A nanobody against the endonuclease VapC

We start with a nanobody that is modelled with all three binding loops against a largely helical surface of its target, the tRNA(fMet)-specific endonuclease VapC from Pasteurellaceae.

The nanobody: QVQLQESGGGLVQAGGSLRLSCAASGSDVKYGRKGWYRQAPGKQREFVAISSRLTIKYAGSVKGRFTISRDNAKNTVYLQMNSLEPEDTAVYYCNVDNLFGNYWGQGTQVTVSA

The target: MYMLDTNTVSYFFRGNANVVAKLKSINPERLCISSVTAAELVYGVAKRNNGQLSQFLDYFLSSVKVLDWNYRCAELYGKLRAEMEKMAK

Modelled complex:
Amino acid sequence: MYMLDTNTVSYFFRGNANVVAKLKSINPERLCISSVTAAELVYGVAKRNNGQLSQFLDYFLSSVKVLDWNYRCAELYGKLRAEMEKMAK
Amino acid sequence: QVQLQESGGGLVQAGGSLRLSCAASGSDVKYGRKGWYRQAPGKQREFVAISSRLTIKYAGSVKGRFTISRDNAKNTVYLQMNSLEPEDTAVYYCNVDNLFGNYWGQGTQVTVSA
């Protein structure tokens, strides 16, 4: 399960070739975002009042699974981040 | 293997109703903007209705008469067509558009007689 964060989605919106290729290669059932990330994206797009950006957000949010943020999501995120920090010396 | 399958088309009198169904199978079409387009003989395919996470939109010519809906448990999208007119005669296509691709069904014929 790949949980995308706001930064990765931002790179996708800007057309970063590596991020675009990576996201398109992932099995759709393994790709998700949290509802908190979705809210951050909606807020950021709403502030810009840009119709093209709003359409990209709709296209993106329609294409991925959106998970409700709950304790299980916080637990998975916390454990994953801790593992990545151990590997990063 | 067919990923999108339309059904529910047929012949109906003007003023009548039909409900189109589009059954989706496979992971590539599970999520996305889902909609209906139609193509009358000799014309380009035209937008009818779309359902996305943030919006529902209709072509002006069908607004108030057609309703798009979903049953996510069945991976099915519907088009309820009321107050049908001869001008609605066309092949109706189901569409799923997402970051993985743009997918189309085979189409179902709707014929509205005067």

Every structure and outcome here is a computational estimate, and none has been measured. Numbering runs sequentially along each chain, without an antibody scheme.

In CDR1, Tyr31 rests on the target's Ser63 and Lys65. In CDR2, Ser52, Arg53 and Leu54 gather around the target's Asp58, Leu61 and Ser62. In CDR3, Leu99 meets a cluster of aromatic rings, and Phe100 lies on the target's Pro28. This design is our current lead, and each mutant is made from, and compared with, the lead of the moment.

The first mutant combines Ser52 to His with Asp97 to Tyr, and it is far inferior by the score. Ser52 had a hydrogen bond to the target's Asp58, while Asp97 grazed its Tyr59. The mutant cannot be placed reliably. Two new rings may crowd the interface, but we cannot separate their effects.

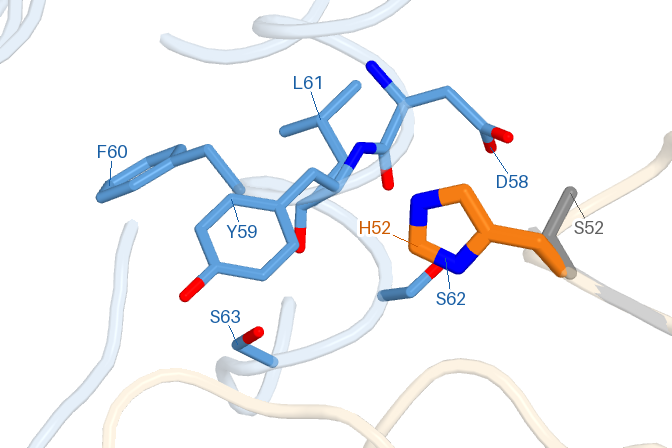
Ser52 to His, overlaid on the earlier pose, with the old side chain gray, the new one orange and target residues Asp58 through Ser63 blue. Here and below, any dashes link polar atoms that lie close in one sampled model; the text goes by what most predictions agree on, which may be fewer bonds.

Next, Tyr31 to Ser is inferior by the score. No dependable pose emerges, but serine is probably too small to cover the target's Ser63 and Lys65 as the ring does.

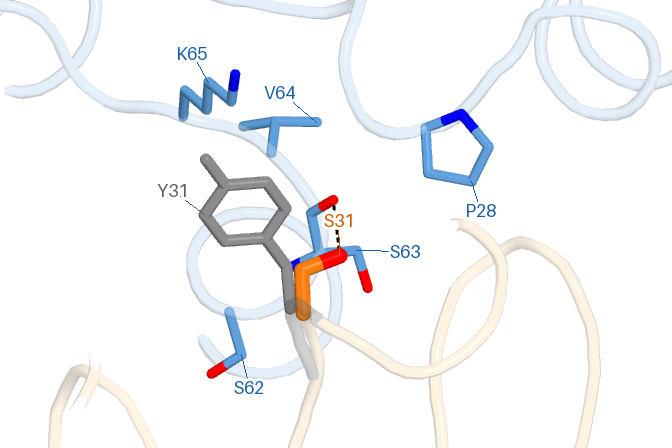
Tyr31 to Ser, near target Ser63 and Lys65.

Thr55 to His leaves the score essentially level. Threonine only brushes the target's Asp58, and histidine settles against it, with no evident benefit. We keep threonine.

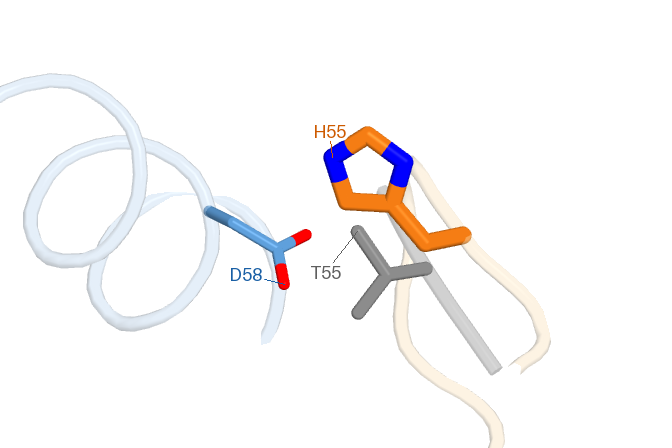
Thr55 to His, beside target Asp58.

With Leu99 to Pro, the mutant is far inferior by the score. Leucine nestles among the target's Phe12, Tyr59 and Phe60, and its backbone hydrogen bonds to target Tyr59 and Ser63. The new pose is uncertain, but proline lacks an amide hydrogen and constrains the loop, so it could disturb both interactions.

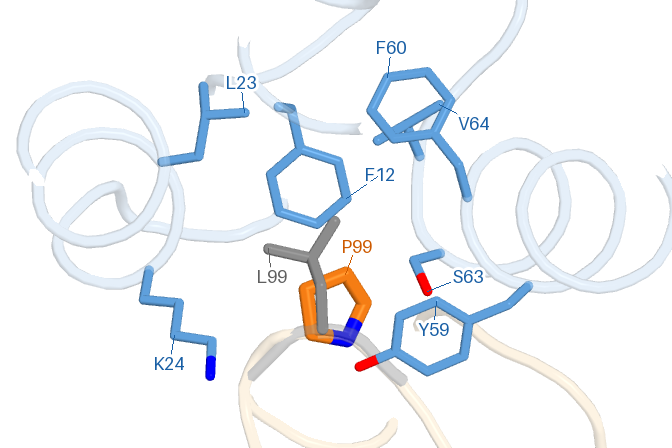
Leu99 to Pro, overlaid on the earlier pose, near target Phe12, Tyr59 and Phe60.

At the same position, Leu99 to His also proves far inferior. Again we have no trustworthy pose, although a polar ring plausibly suits this greasy patch poorly.

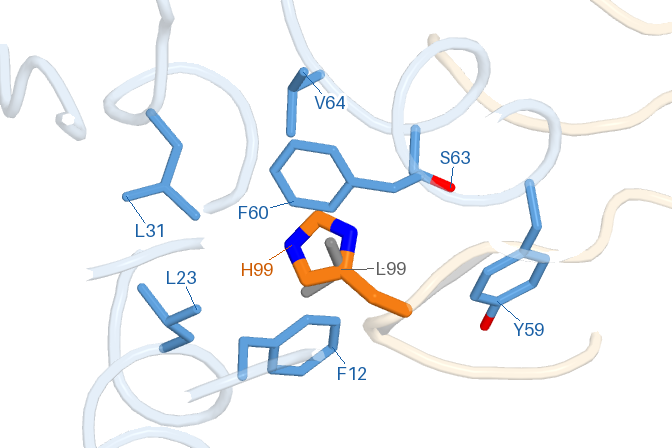
Leu99 to His, among target Phe12, Tyr59 and Phe60.

Now take Phe100 to Trp, which is superior by the score. Phenylalanine leaned only on the target's Pro28. Tryptophan keeps that contact, spreads onto target Lys24, Leu31 and Ser63, and hydrogen bonds to the target backbone at Lys24 and Ile26. Its broader ring and NH donor likely explain the gain. This mutant becomes the current lead.

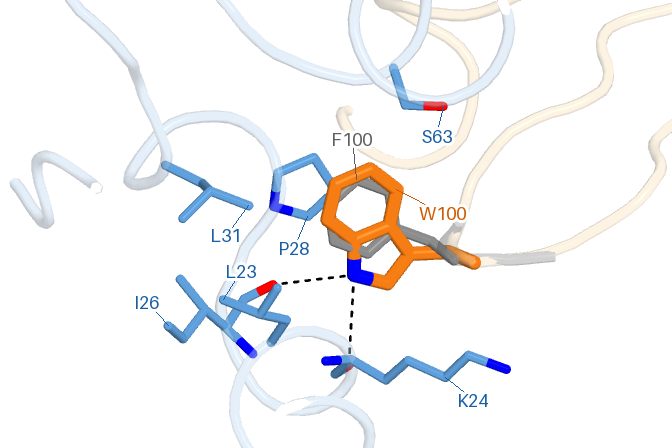
Phe100 to Trp, with target Lys24, Ile26, Pro28 and Leu31.

Against that lead, Leu99 to Phe is inferior by the score. The ring still touches the target's Phe12, but trades packing against target Tyr59, Phe60 and Ser63 for Leu23 and Lys24. It seems too large to sit where leucine sits.

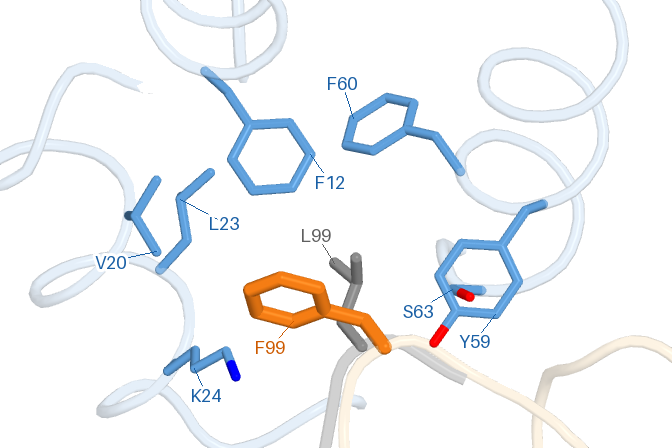
Leu99 to Phe, near target Phe12, Leu23, Lys24 and Tyr59.

Over in CDR1, Ser27 to Trp is inferior by a wide margin. Serine lies against the target's Glu29, and there may be no room for tryptophan, though the mutant's placement is too uncertain to tell.

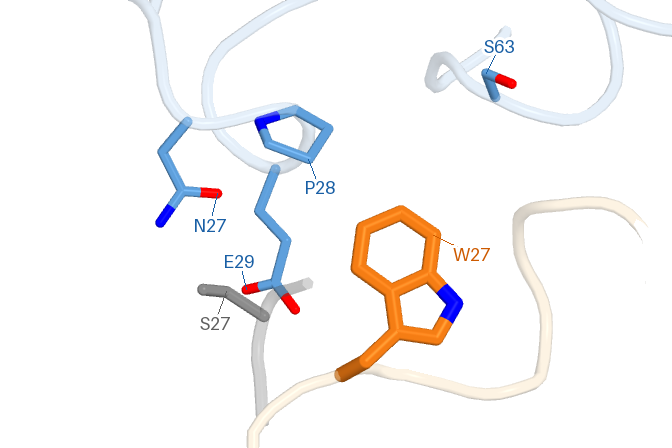
Ser27 to Trp, beside target Asn27, Pro28 and Glu29.

Pairing Leu54 to Arg with Trp100 to Phe gives an inferior score. Arginine gains hydrogen bonding to the target's Ser54 but gives up leucine's contact with its Leu61. Phenylalanine loses the bonds to the target backbone at Lys24 and Ile26. Undoing the earlier gain probably contributes, and arginine's share is unknown.

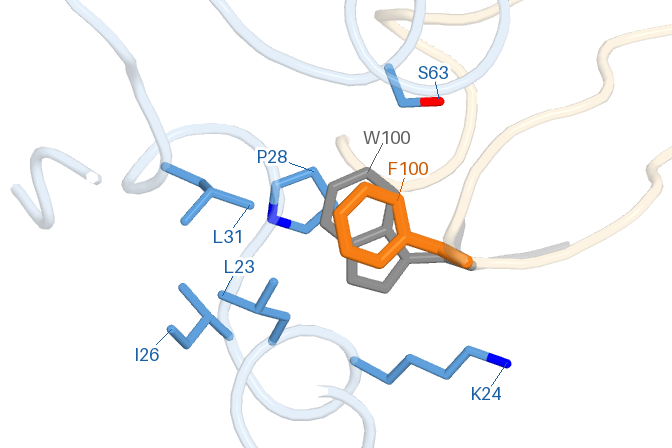
Trp100 to Phe, with target Lys24, Ile26 and Pro28.

Another pair, Asp28 to Gly and Ser52 to Leu, is likewise inferior. Asp28 hardly reached the target, whereas Gly28 makes a backbone hydrogen bond to its Glu29. Leu52 presses on target Asp58 and Ser62 without serine's hydrogen bond. Elsewhere in the binder, Tyr31 and Asp97 gain contacts while Ser27, Lys30 and Arg33 lose them, so no single cause stands out.

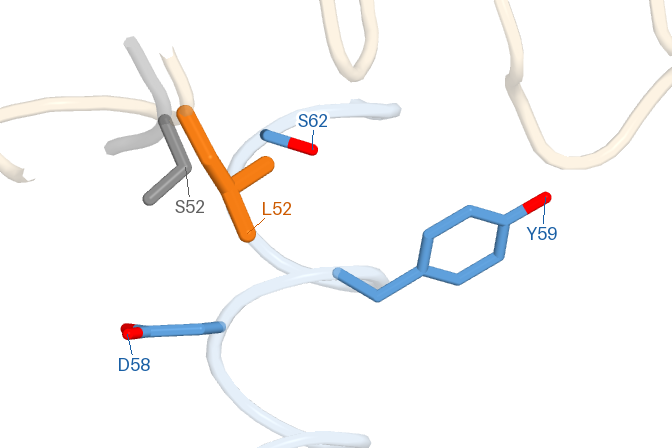
Ser52 to Leu, near target Asp58, Tyr59 and Ser62.

Trp100 to Leu comes out far inferior by the score, with no convincing pose. Leucine offers neither a flat ring nor a side-chain donor, which suggests that hydrophobicity alone is not enough here.

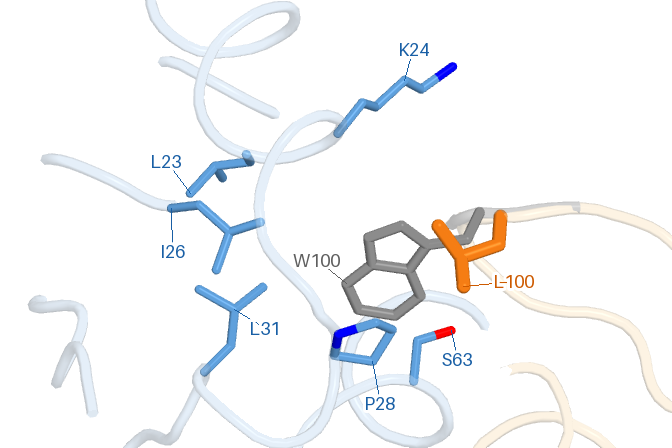
Trp100 to Leu, with target Lys24, Pro28 and Leu31.

For Arg53 to Leu, the score is about unchanged. Arginine's hydrogen bonds to the target backbone at Leu61 and Val64 disappear, but leucine still lies against target Leu61 and Ser62 and bonds through its own backbone. The binder's Thr55 gains a bond to target Asp58, while its Leu54 leaves target Leu61. These shifts may cancel, and arginine stays.

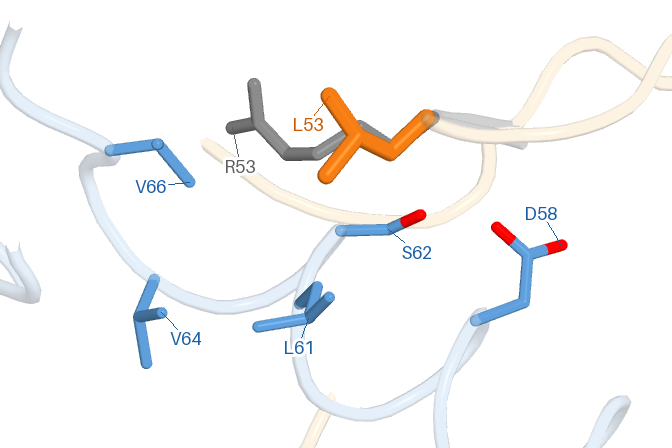
Arg53 to Leu, near target Leu61, Ser62 and Val64.

Arg33 to Lys makes no appreciable difference either. Both long, positive side chains rest on the target's Tyr59, and the lead stands.

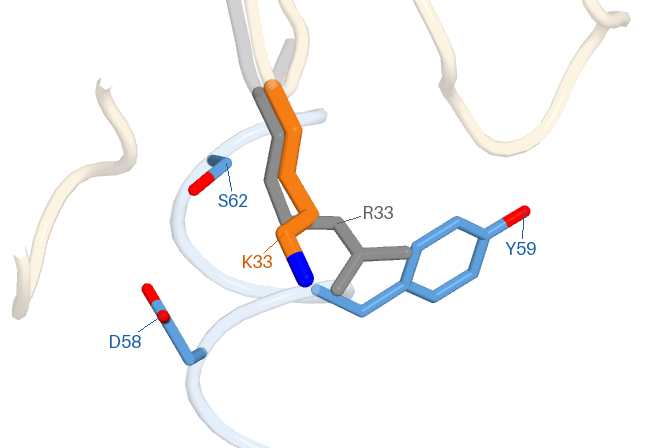
Arg33 to Lys, beside target Asp58 and Tyr59.

Then comes Ser52 to Gly, superior by the score. Glycine gives up the hydrogen bond to the target's Asp58 and scarcely touches the surface. However, the binder's Thr55 now bonds to that aspartate, and its Asp97 settles on target Tyr59. Removing the side chain may let the neighbours seat better, which would fit the poorer results of both pairs with a bulky residue here. The current lead now carries Gly52 and Trp100.

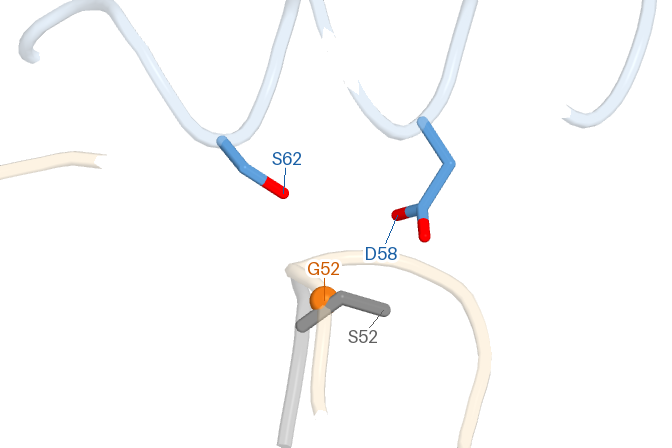
Ser52 to Gly, facing target Asp58 and Ser62.

Leu54 to Lys is inferior to this lead by the score. The backbone bond to the target's Asp58 survives, but packing against its Leu57, Asp58 and Leu61 is gone. A charged side chain appears to be a poor partner for those leucines.

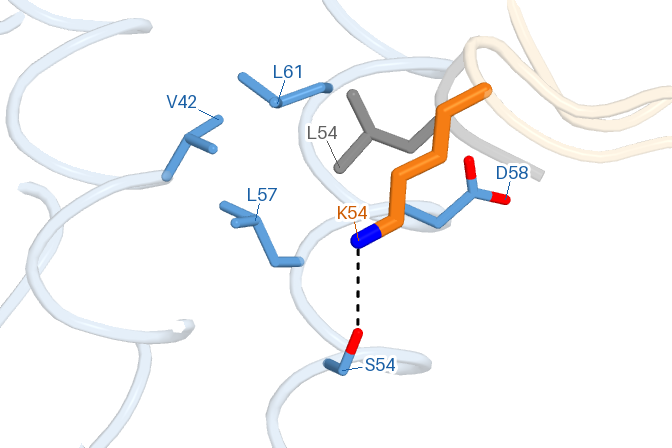
Leu54 to Lys, near target Leu57, Asp58 and Leu61.

Together, Gly32 to Ala and Leu54 to Tyr give a far inferior score. Gly32 bonds backbone to backbone with the target's Ser62, where even a methyl group might intrude, and tyrosine may overfill leucine's place by target Leu57 and Leu61. We have no reliable pose, and either replacement could be responsible.

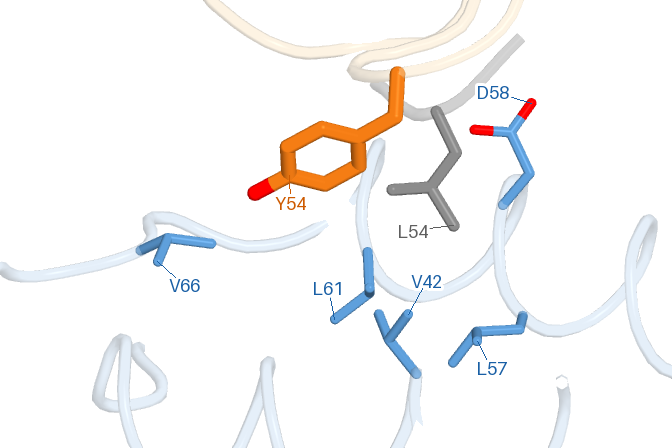
Leu54 to Tyr, overlaid on the earlier pose, near target Val42, Leu57 and Leu61.

Combining Thr55 to His with Leu99 to Ile makes a mutant that is superior by the score. Where threonine bonded to the target's Asp58, histidine lies against that residue, bonds to it through the backbone and adds a hydrogen bond to target Ser54. Isoleucine keeps leucine's contacts with target Phe12, Tyr59 and Ser63, but not Phe60. His55 alone was neutral in an earlier background, so we cannot assign the credit here. Both replacements enter the current lead.

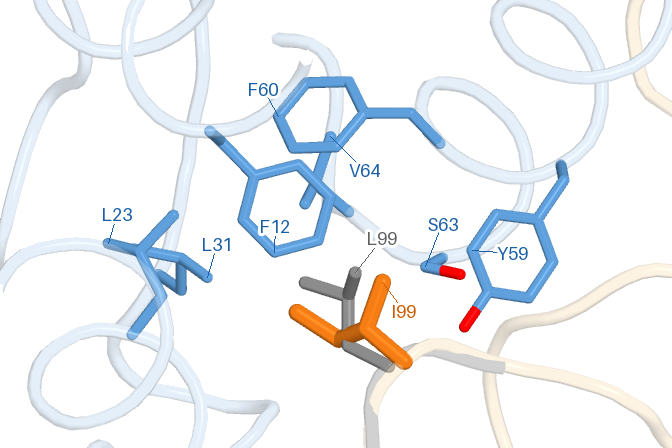
Leu99 to Ile, among target Phe12, Tyr59, Phe60 and Ser63.

With Asp97 to Glu, the score holds roughly steady. Either acid leans on the target's Tyr59, and we retain aspartate.

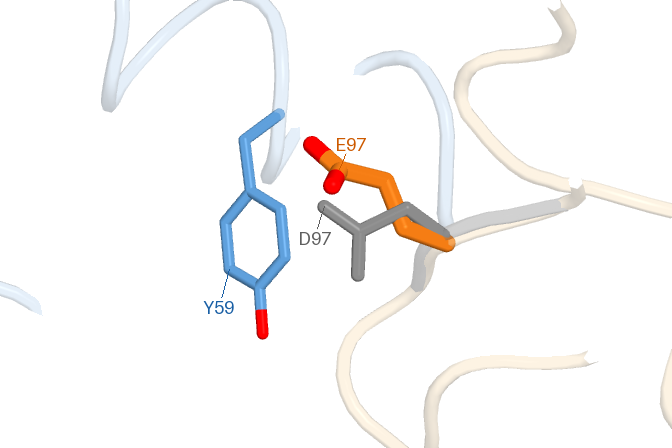
Asp97 to Glu, beside target Tyr59.

Lys30 to Arg with Lys34 to Arg is far inferior by the score. Lys30 has a salt bridge to the target's Glu29, which arginine fails to keep, while position 34 makes no lasting contact either way. The binder's Tyr31 and His55 also lose contacts, although its Arg33 and Ile99 gain some. The broken salt bridge is a plausible cause, but an indirect effect of Arg34 remains possible.

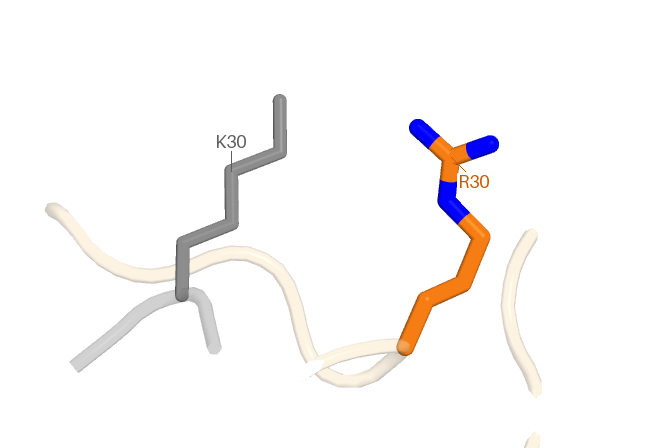
Lys30 to Arg, with the old binder overlaid on the new pose and no target residue near enough to draw.

The best design overall therefore carries Ser52 to Gly, Thr55 to His, Leu99 to Ile and Phe100 to Trp. It is far superior to the start by the score, and its interface is predicted with moderate confidence.

Its sequence: QVQLQESGGGLVQAGGSLRLSCAASGSDVKYGRKGWYRQAPGKQREFVAISGRLHIKYAGSVKGRFTISRDNAKNTVYLQMNSLEPEDTAVYYCNVDNIWGNYWGQGTQVTVSA

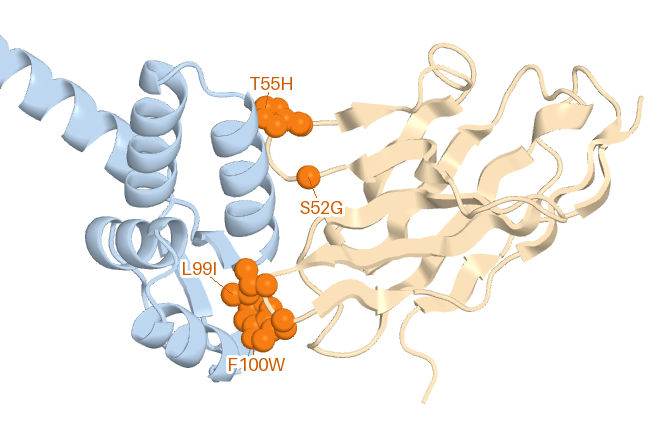
The final complex, with the target pale blue, the binder pale orange and side chains that differ from the start as orange spheres.

So what does this target want from a binder? In CDR3, the predictions favor tryptophan at 100, covering the target's Pro28 and bonding to the nearby backbone, and leucine or isoleucine at 99, against its Phe12 and Tyr59. In CDR2, they favor glycine at 52 and leucine at 54, the latter beside target Leu57 and Leu61. Histidine at 55 is favored only as tested alongside Ile99. In CDR1, they support keeping Tyr31 and, less certainly, Gly32 and the Lys30 salt bridge. Binder positions 33, 53 and 97 each tolerate the one replacement tried there alone.

The predictions argue against proline or a ring side chain at binder position 99, smaller residues at 100, positive charge at 54, and bulk at 27 or, probably, 52. On this surface, they favor hydrophobic side chains matched in size and shape to their patches, with room left for the loops to hydrogen bond along the target's helix.